# Minibinder design against a Cache domain-containing protein from Massilia

The target is a Cache domain-containing protein from unclassified *Massilia*; Cache domains are best known as the sensing parts of bacterial receptors. The binder is a 94-residue helical minibinder. Every structure and every verdict on binding below was computed, and none was tested in the laboratory.

Target sequence: MRFACALVLAGFTVVSSSHAETSQEKAAISLAERAAKHIHAVGIPVACKDFADPTKGYIDGELYVYIQDLKAKMICHPTNARLNGKDLLELKDADDKPFNKEMLEVLKRGRSGWVSYRWVHPVSKTIQPKKTYVMAIDGVMLGVGIYTK

Starting design: MKFEFTEEEKRFIKLFIEYLERKIKEGRISPESLRDPKNRPEDFVEVLRELLEAGEISDEDFDYFLMMLLSKLKKLYKESGSKDMIEVLRSVLR

A model of the two together, with the target as the first chain:
């Protein structure tokens, strides 16, 4: 039975930790955890300013921290202020994947997790595989993205 | 339902069409790919890259307009029933 088998596998995979994390994945999770502690310590408006400040240690190469509300509206993007205030809920990736909706679904099932999609790389300007670690904190969602090849 | 486009977005769409048509004339983009309902965003990205290199848009504009194309225009294309992405783009300017 497809439905029953899928539910069992989904439950099993939720508790499984058999997959090794790459150094990129570890760096993104570490940054997200540090950012979540900062949001909690100083509040969202101050955290937004610090995440955009390159001297504060929240921008490292392609790693940065953005914050969206729980309806996928951008609260602050550290390197692209044009995105602030934009409703991204219906945004789809190169393969029509509604990746912000998927991020919110991940956070309904747990406090954090990964969403994979395809997006333009900021340097090469070509569409590449990307994954974003999202974490719920103090009524918002933060995200840290990495390009996986 | 109609999407609202800002004057800046309309100016961009005009430039985007101009560059897109030039690349088709040069044989760098297939006109058939733009009439395919599964139109690939790689063609949008290629035109955006050219606009960036020409200094017509910034890096922040690049991301903004890519999101606009992949959200507003793709949805409008899907809802229009049209099989021609260029026709959809031009309709925004009318």
């Amino acid at each position: 039975m497809r439905f029953a088998c899928a539910l069992v596998l989904a439950g099993f995979t939720v508790v499984s930790s058999s997959h090794a994390e790459t150094s990129q994945e570890k760096a993104a999770i570490s940054l997200a955890e540090r950012a979540a502690k900062h949001i909690h310590a100083v509040g969202i408006p101050v955290a937004c300013k610090d995440f955009a400040d390159p001297t504060k240690g929240y921008i490292d190469g392609e790693l940065y921290v953005y914050i969206q509300d729980l309806k996928a509206k951008m609260i602050c993007h550290p390197t692209n202020a044009r995105l602030n205030g934009k409703d991204l809920l219906e945004l789809k990736d190169a393969d029509d994947k509604p990746f912000n909706k998927e991020m919110l679904e991940v956070l309904k099932r747990g406090r954090s997790g990964w969403v994979s999609y395809r997006w333009v790389h900021p340097v090469s300007k070509t569409i590449q595989p990307k994954k974003t670690y999202v974490m719920a904190i103090d009524g918002v969602m933060l995200g840290v993205g990495i390009y996986t090849k | 339902m109609k999407f609202e486009f800002t004057e800046e977005e309309k100016r961009f769409i005009k430039l985007f069409i101009e560059y897109l048509e030039r690349k088709i004339k040069e044989g760098r983009i297939s006109p058939e790919s733009l009439r395919d309902p599964k139109n690939r965003p790689e063609d949008f990205v290629e035109v955006l890259r050219e606009l960036l290199e020409a200094g017509e848009i910034s890096d922040e504009d690049f991301d903004y307009f890519l999101m606009m194309l992949l959200s507003k225009l793709k949805k409008l294309y899907k809802e229009s029933g049209s099989k021609d992405m260029i026709e959809v783009l031009r309709s925004v300017l009318r």

The starting design placed helices 3 and 4 against the target, with helix 1 adding one contact. Much of the interface was charge pairing: binder E8 and D61 with target R82, E42 with R118, D59 with K125, and K74 with D96. Between these, binder V45, F62, L66, M67 and L70 formed a greasy strip over target V120, W119, L83 and L91. Y64 lay against R82, and R49 and L52 against K125. One blemish was binder K78, which sat near the like-charged target K92.

## 1. E42K + E60R + F62H + Y64F

This mutant was strongly disfavored by the calculation, and the starting design remained the working design. E42 had paired with target R118, E60 had touched N80 and R82, F62 had covered V120 and K125, and Y64 had rested on R82. The mutant's predicted placement was too uncertain for new contacts to be read. Two acids facing arginines had become basic, so charge repulsion probably contributed.

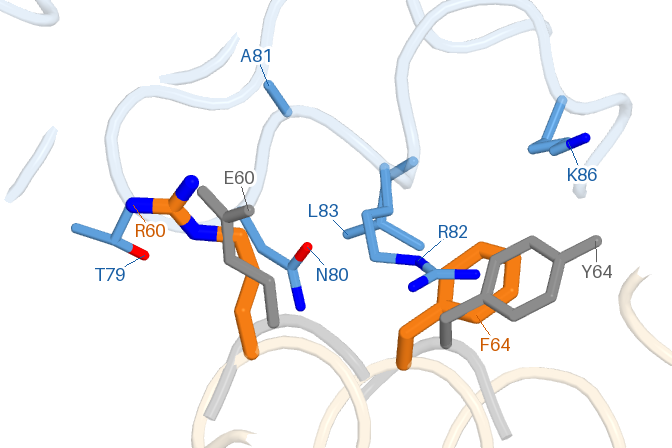
Close-up of E60R and Y64F, with the old side chains in gray, the new ones in orange and target residues T79, N80, A81, R82, L83 and K86 in blue. Only one of the repeated predictions is pictured each time, with dashes for its possible hydrogen bonds; some don't hold up in repeat predictions, and the text doesn't count them.

## 2. E42L + E60Q

The calculation disfavored this mutant, so it was not carried forward. L42 had no lasting contact where E42 had paired with target R118. Q60 kept N80 and gained a side-chain hydrogen bond to the backbone of T79, but lost R82. Elsewhere, P41 lost A94 and L70 lost W119, while M68 reached K86. The missing negative charge opposite R118 is a likely cost, though the two changes were not separated.

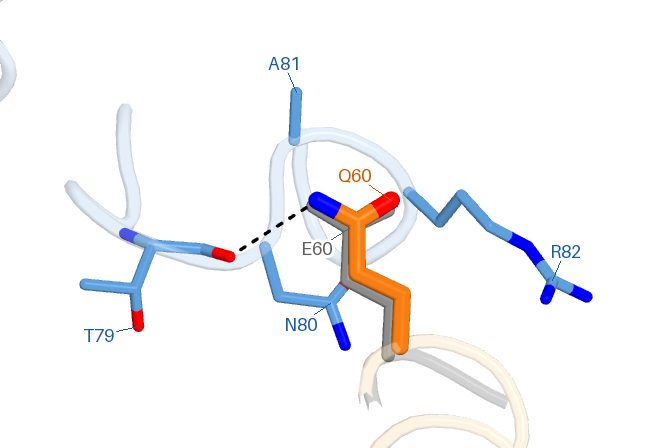
Close-up of E60Q with target residues T79, N80, A81 and R82.

## 3. M67I + K75M

This mutant was favored by the calculation and became the working design. On helix 4, I67 kept all three of M67's target neighbors: L83, L91 and W119. Position 75 had no steady target contact before or after. Isoleucine is greasy enough for this pocket, but the contacts do not explain the gain, nor say which change produced it.

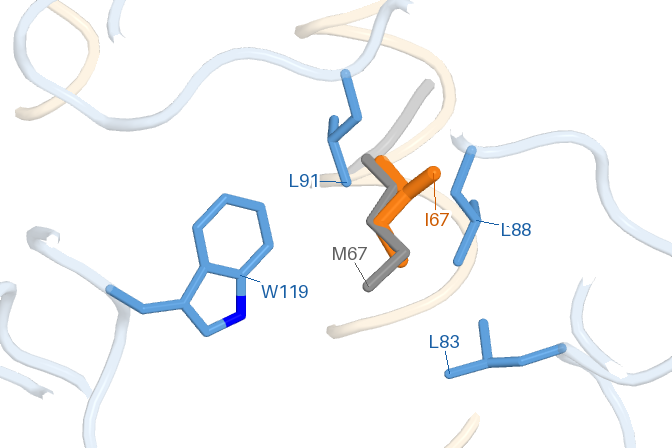
Close-up of M67I with target residues L83, L88, L91 and W119.

## 4. E9A + D59I + E60Q + I67T

Strongly disfavored by the calculation, this mutant was dropped. I59 only grazed target K125, which D59 had held in a salt bridge. Q60 kept N80 but lost R82, and T67 kept L83 and L91 but lost W119. Position 9 touched nothing in either version. L70 also came away from W119. Losing the acid opposite K125 and trimming a greasy side chain both plausibly hurt, but their shares are unknown.

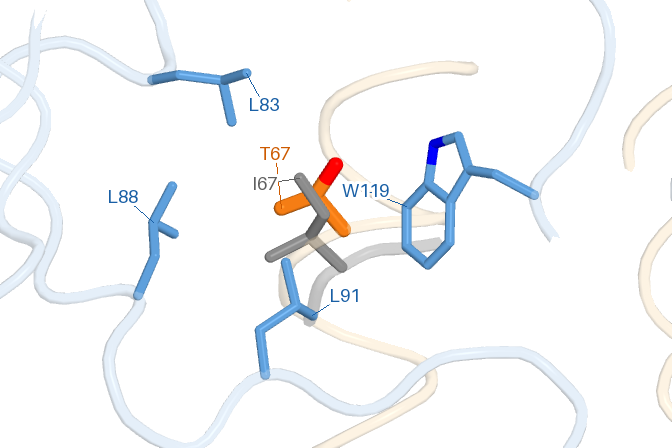
Close-up of I67T with target residues L83, L88, L91 and W119.

## 5. L70Q

The calculation favored this single change, and the mutant became the working design. L70, on helix 4, had only lain against target W119. Q70 kept that contact, and its side chain added hydrogen bonds to the backbone of K92 and D93; a backbone-to-backbone bond with K92 appeared too. Nearby, S71 met L91, K74 met K92 and M75 met E90. A polar amide probably suits this spot because it can bond to the exposed loop backbone.

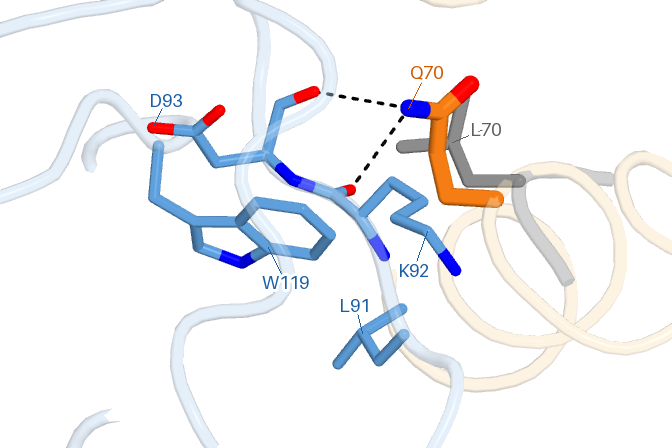
Close-up of L70Q with target residues L91, K92, D93 and W119.

## 6. R11E + E53K + D63E + Y64A

This mutant was strongly disfavored by the calculation, and the working design stood. E63 gained a hydrogen bond to target W119, where D63 had merely brushed N80 and L83. A64 kept only light contact in place of Y64's hold on R82 and K86. Positions 11 and 53 touched no target residue before or after. P41 lost I127, E60 lost R82, and Q70 lost its backbone pairing with K92. These contacts do not show which change was to blame.

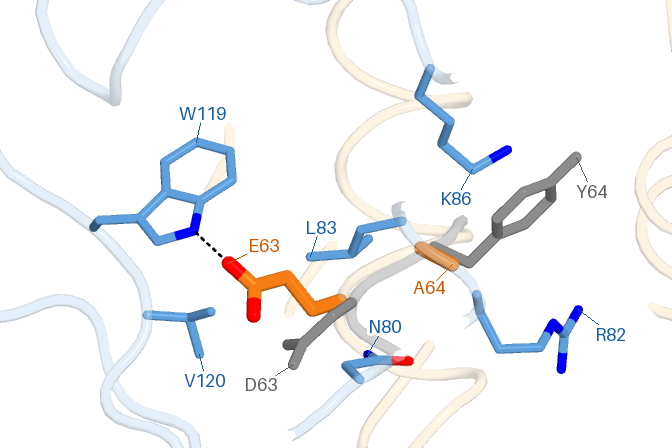
Close-up of Y64A and D63E with target residues N80, R82, L83, K86, W119 and V120.

## 7. Y64Q

Even alone, this change was strongly disfavored by the calculation, and it was not kept. Q64 still lay against target R82 but no longer reached K86, and P41 lost I127. Glutamine lacks tyrosine's broad aromatic face, which may matter beside R82, yet the lost contacts look too modest to explain so large a drop.

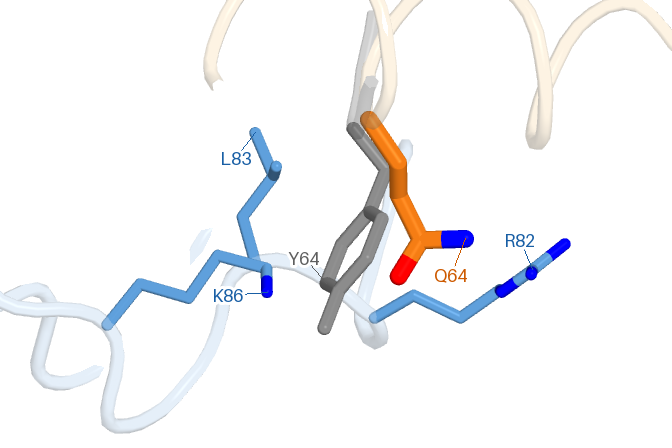
Close-up of Y64Q with target residues R82, L83 and K86.

## 8. K38R

The calculation neither favored nor disfavored this mutant, and the working design was unchanged. K38, on helix 3, had no steady target contact, and R38 made only a glancing one with D95. Swapping one positive side chain for another with so little contact would be expected to change little.

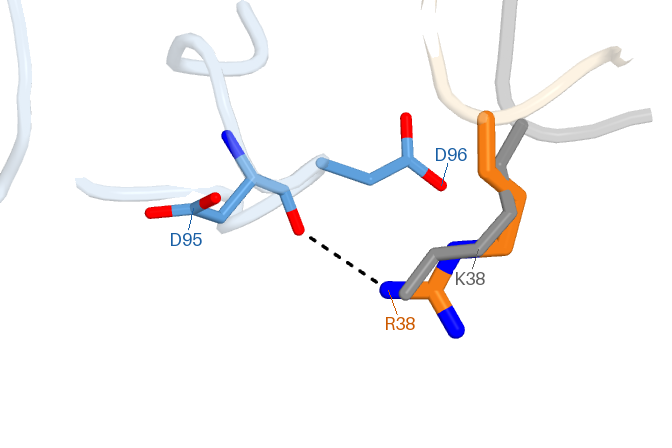
Close-up of K38R with target residues D95 and D96.

## 9. K38R + D59E

This mutant came out level with the working design, neither favored nor disfavored by the calculation, and was not adopted. R38 found no steady partner this time. E59 kept D59's salt bridge with target K125, which suggests that the negative charge matters more here than the exact length of the acid.

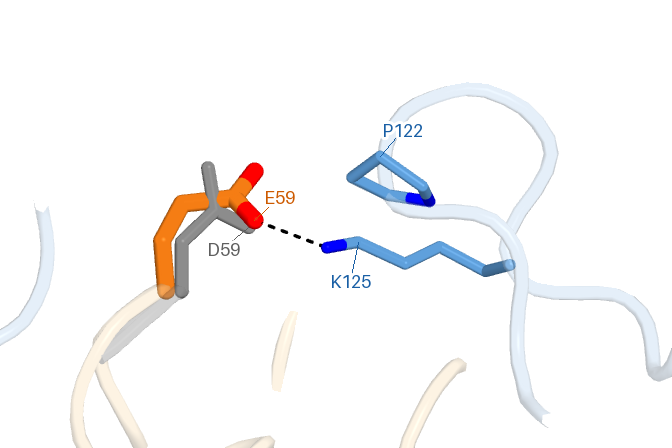
Close-up of D59E with target residues P122 and K125.

## 10. K38H

Again the calculation showed no real preference, and the working design stayed in place. Neither K38 nor H38 had a steady target contact. A side chain that meets nothing has little to gain or lose, which fits the flat result.

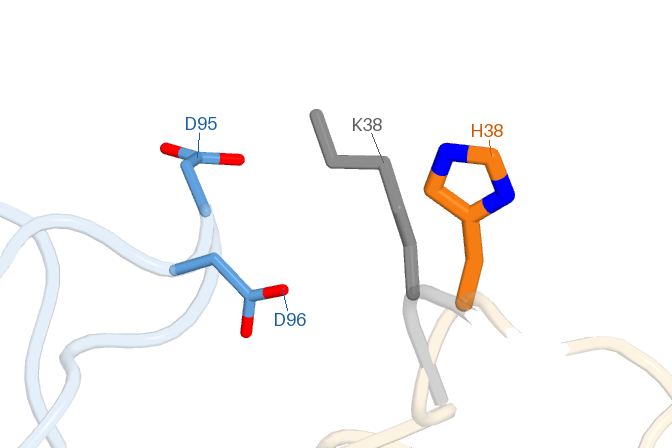
Close-up of K38H with target residues D95 and D96.

## 11. L52A + D61M

This mutant was strongly disfavored by the calculation and went no further. A52 still touched target K125. M61 stayed against R82 but could not form D61's salt bridge. Y64 lost K86, P41 lost I127, and Q70 lost its backbone pairing with K92, while M68 gained K86. A neutral side chain opposite R82 is the likelier fault, though the smaller residue at 52 cannot be cleared.

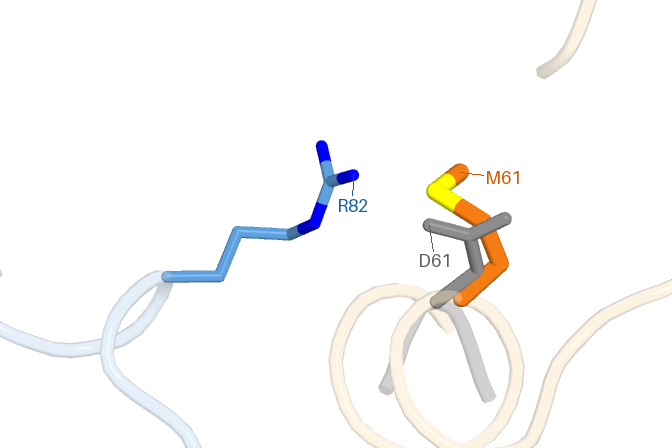
Close-up of D61M with target residue R82.

## 12. E8W + L52F + F62Y + S71A

The calculation strongly disfavored this mutant, and the working design was retained. The whole binder shifted. W8 touched target R82 without E8's salt bridge, F52 lost K125, and A71 only skimmed L91. Y62 gained a side-chain hydrogen bond to the backbone of K125 but lost V120. E60 made new bonds to the backbone of A81 and R82, yet unchanged E42 lost R118 and P41 lost both its contacts. Added bulk may have forced the shift, but no single change can be blamed.

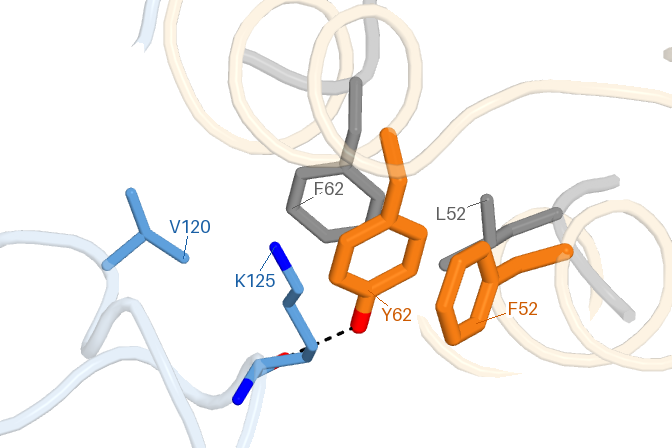
Close-up of F62Y and L52F with target residues V120 and K125.

## 13. R49W

This single change was disfavored by the calculation and was not carried forward. R49, on helix 3, had both lain against target K125 and hydrogen-bonded to its backbone through its side chain. W49 kept the first contact and lost the second. The aromatic bulk apparently did not make up for the missing bond.

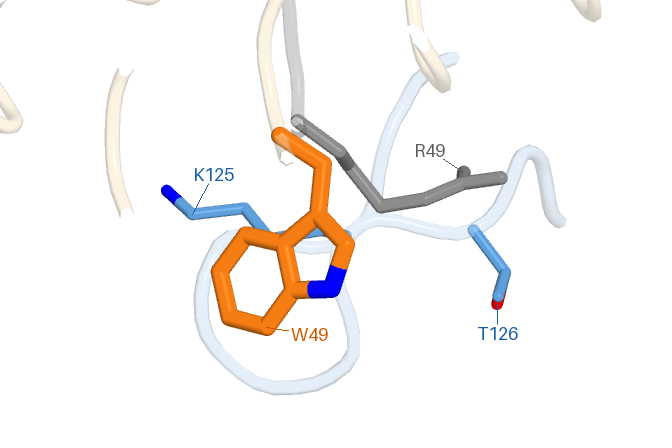
Close-up of R49W with target residues K125 and T126.

## 14. K38H + F65W + L66V + K74E

Strongly disfavored by the calculation, this mutant left the working design as it was. E74 gave up K74's salt bridge with target D96 for one with K92, and now sat near D96 with the same charge. V66 kept W119 and V120, H38 met D96, and W65 had no steady contact. D63 paired with K125, but Q70 lost bonds to K92 and D93. The acid-to-acid clash at D96 is a plausible cause, not an isolated one.

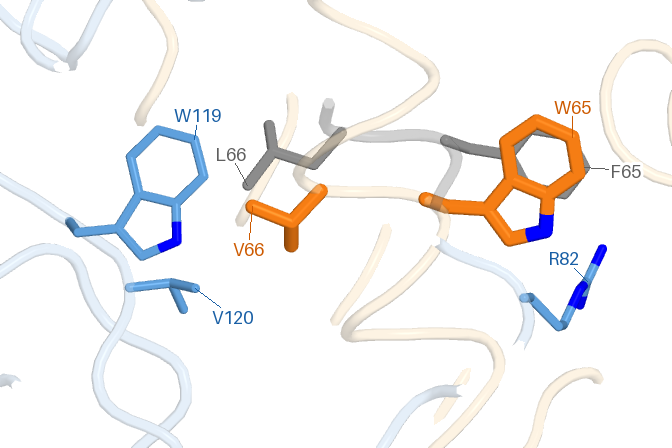
Close-up of L66V and F65W with target residues R82, W119 and V120.

## 15. E8D + K38Q + R49W + D63K

This mutant was strongly disfavored by the calculation and was set aside. In the working design, E8 paired with target R82, R49 bonded to the backbone of K125, D63 skimmed N80 and L83, and K38 met nothing. The model could not settle on a placement for the mutant, so its contacts explain nothing. R49W had been disfavored alone, though less severely.

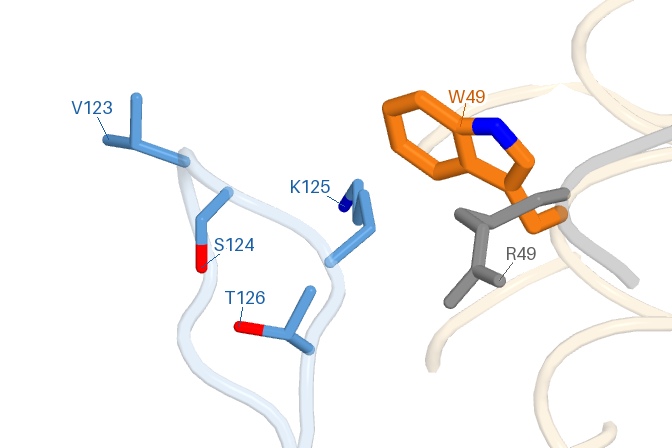
Close-up of R49W, with the mutant laid onto the earlier design's pose, and target residues V123, S124, K125 and T126.

## 16. S71F

The calculation disfavored this change, and the working design remained. S71 had touched only target L91, whereas F71 spread over L88, E90 and L91. D63 also gained a hydrogen bond to W119, and Q70 a contact with K92. Against that, E60 lost N80 and R82 entirely. The large ring probably fitted locally at the expense of contacts elsewhere on helix 4.

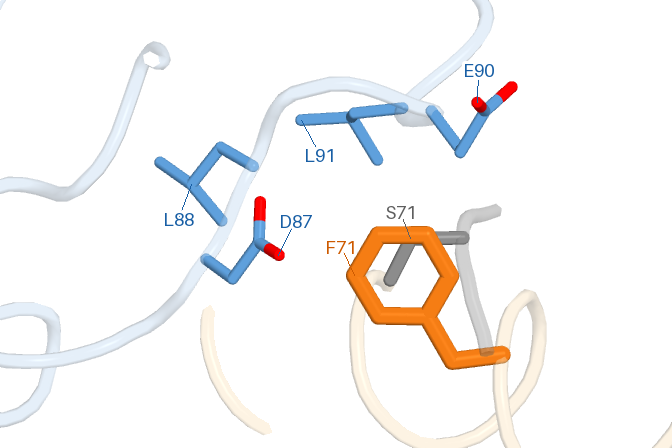
Close-up of S71F with target residues D87, L88, E90 and L91.

## 17. K38R + P41A + D63E + Y64A

This mutant was favored by the calculation and became the working design. R38 formed a salt bridge with target D95, despite sitting near the like-charged R118, and P37 gained D96. E63 hydrogen-bonded to W119. A41 kept A94 but lost I127, and A64 kept R82 but lost K86. The new charge pair may have helped, but K38R alone had been neutral, and D63E + Y64A had also appeared in a strongly disfavored mutant. The benefit therefore belongs to the combination.

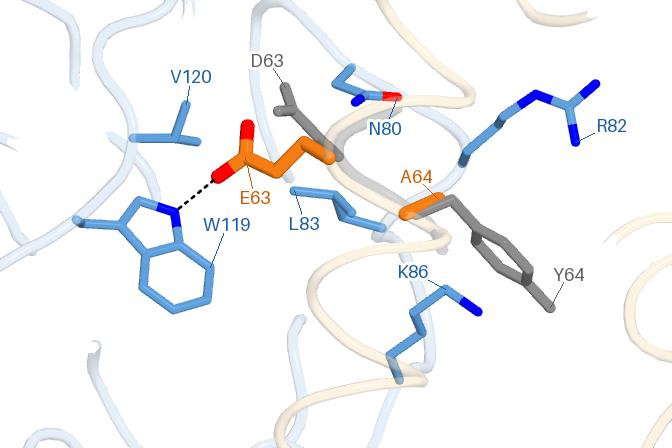
Close-up of Y64A and D63E with target residues N80, R82, L83, K86, W119 and V120.

## The final design

The last mutant was the best overall, and the calculation strongly favored it over the starting design. It carried K38R, P41A, D63E, Y64A, M67I, L70Q and K75M.

Final design: MKFEFTEEEKRFIKLFIEYLERKIKEGRISPESLRDPRNRAEDFVEVLRELLEAGEISDEDFEAFLIMLQSKLKMLYKESGSKDMIEVLRSVLR

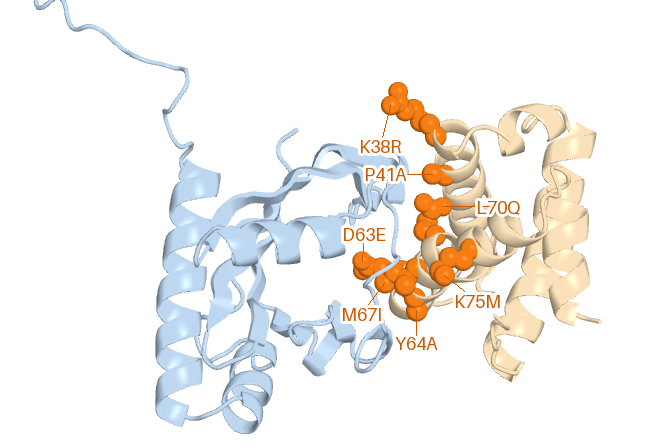
The whole final complex, with the target in pale blue, the binder in pale orange and the side chains that differ from the start as orange spheres.

## What this target wants from a binder

The predictions favor acids opposite the target's basic residues: E42 at R118, D59 at K125, and E8 and D61 at R82. At 59, glutamate served as well as aspartate. Replacing the acid at 42, 59 or 61 with a neutral or basic residue appeared only in disfavored mutants, always alongside other changes. K74 suits acidic D96 by the same logic, with the same doubt.

Around W119, L83 and L91, a greasy side chain at 67 and L66 beside it are the safe choice; I67 arrived in a favored pair, and T67 in a disfavored group. Position 70 wants a side chain that can hydrogen-bond to the K92–D93 backbone, and glutamine was favored there on its own.

Two warnings come from single changes: avoid tryptophan in place of R49, which bonds to the backbone of K125, and avoid a large ring at 71, where serine sufficed. Position 64 depends on its surroundings: glutamine was strongly disfavored alone, while alanine appeared in both a favored and a disfavored group. Position 38 mattered little by itself, so R38 is best treated as part of the final combination.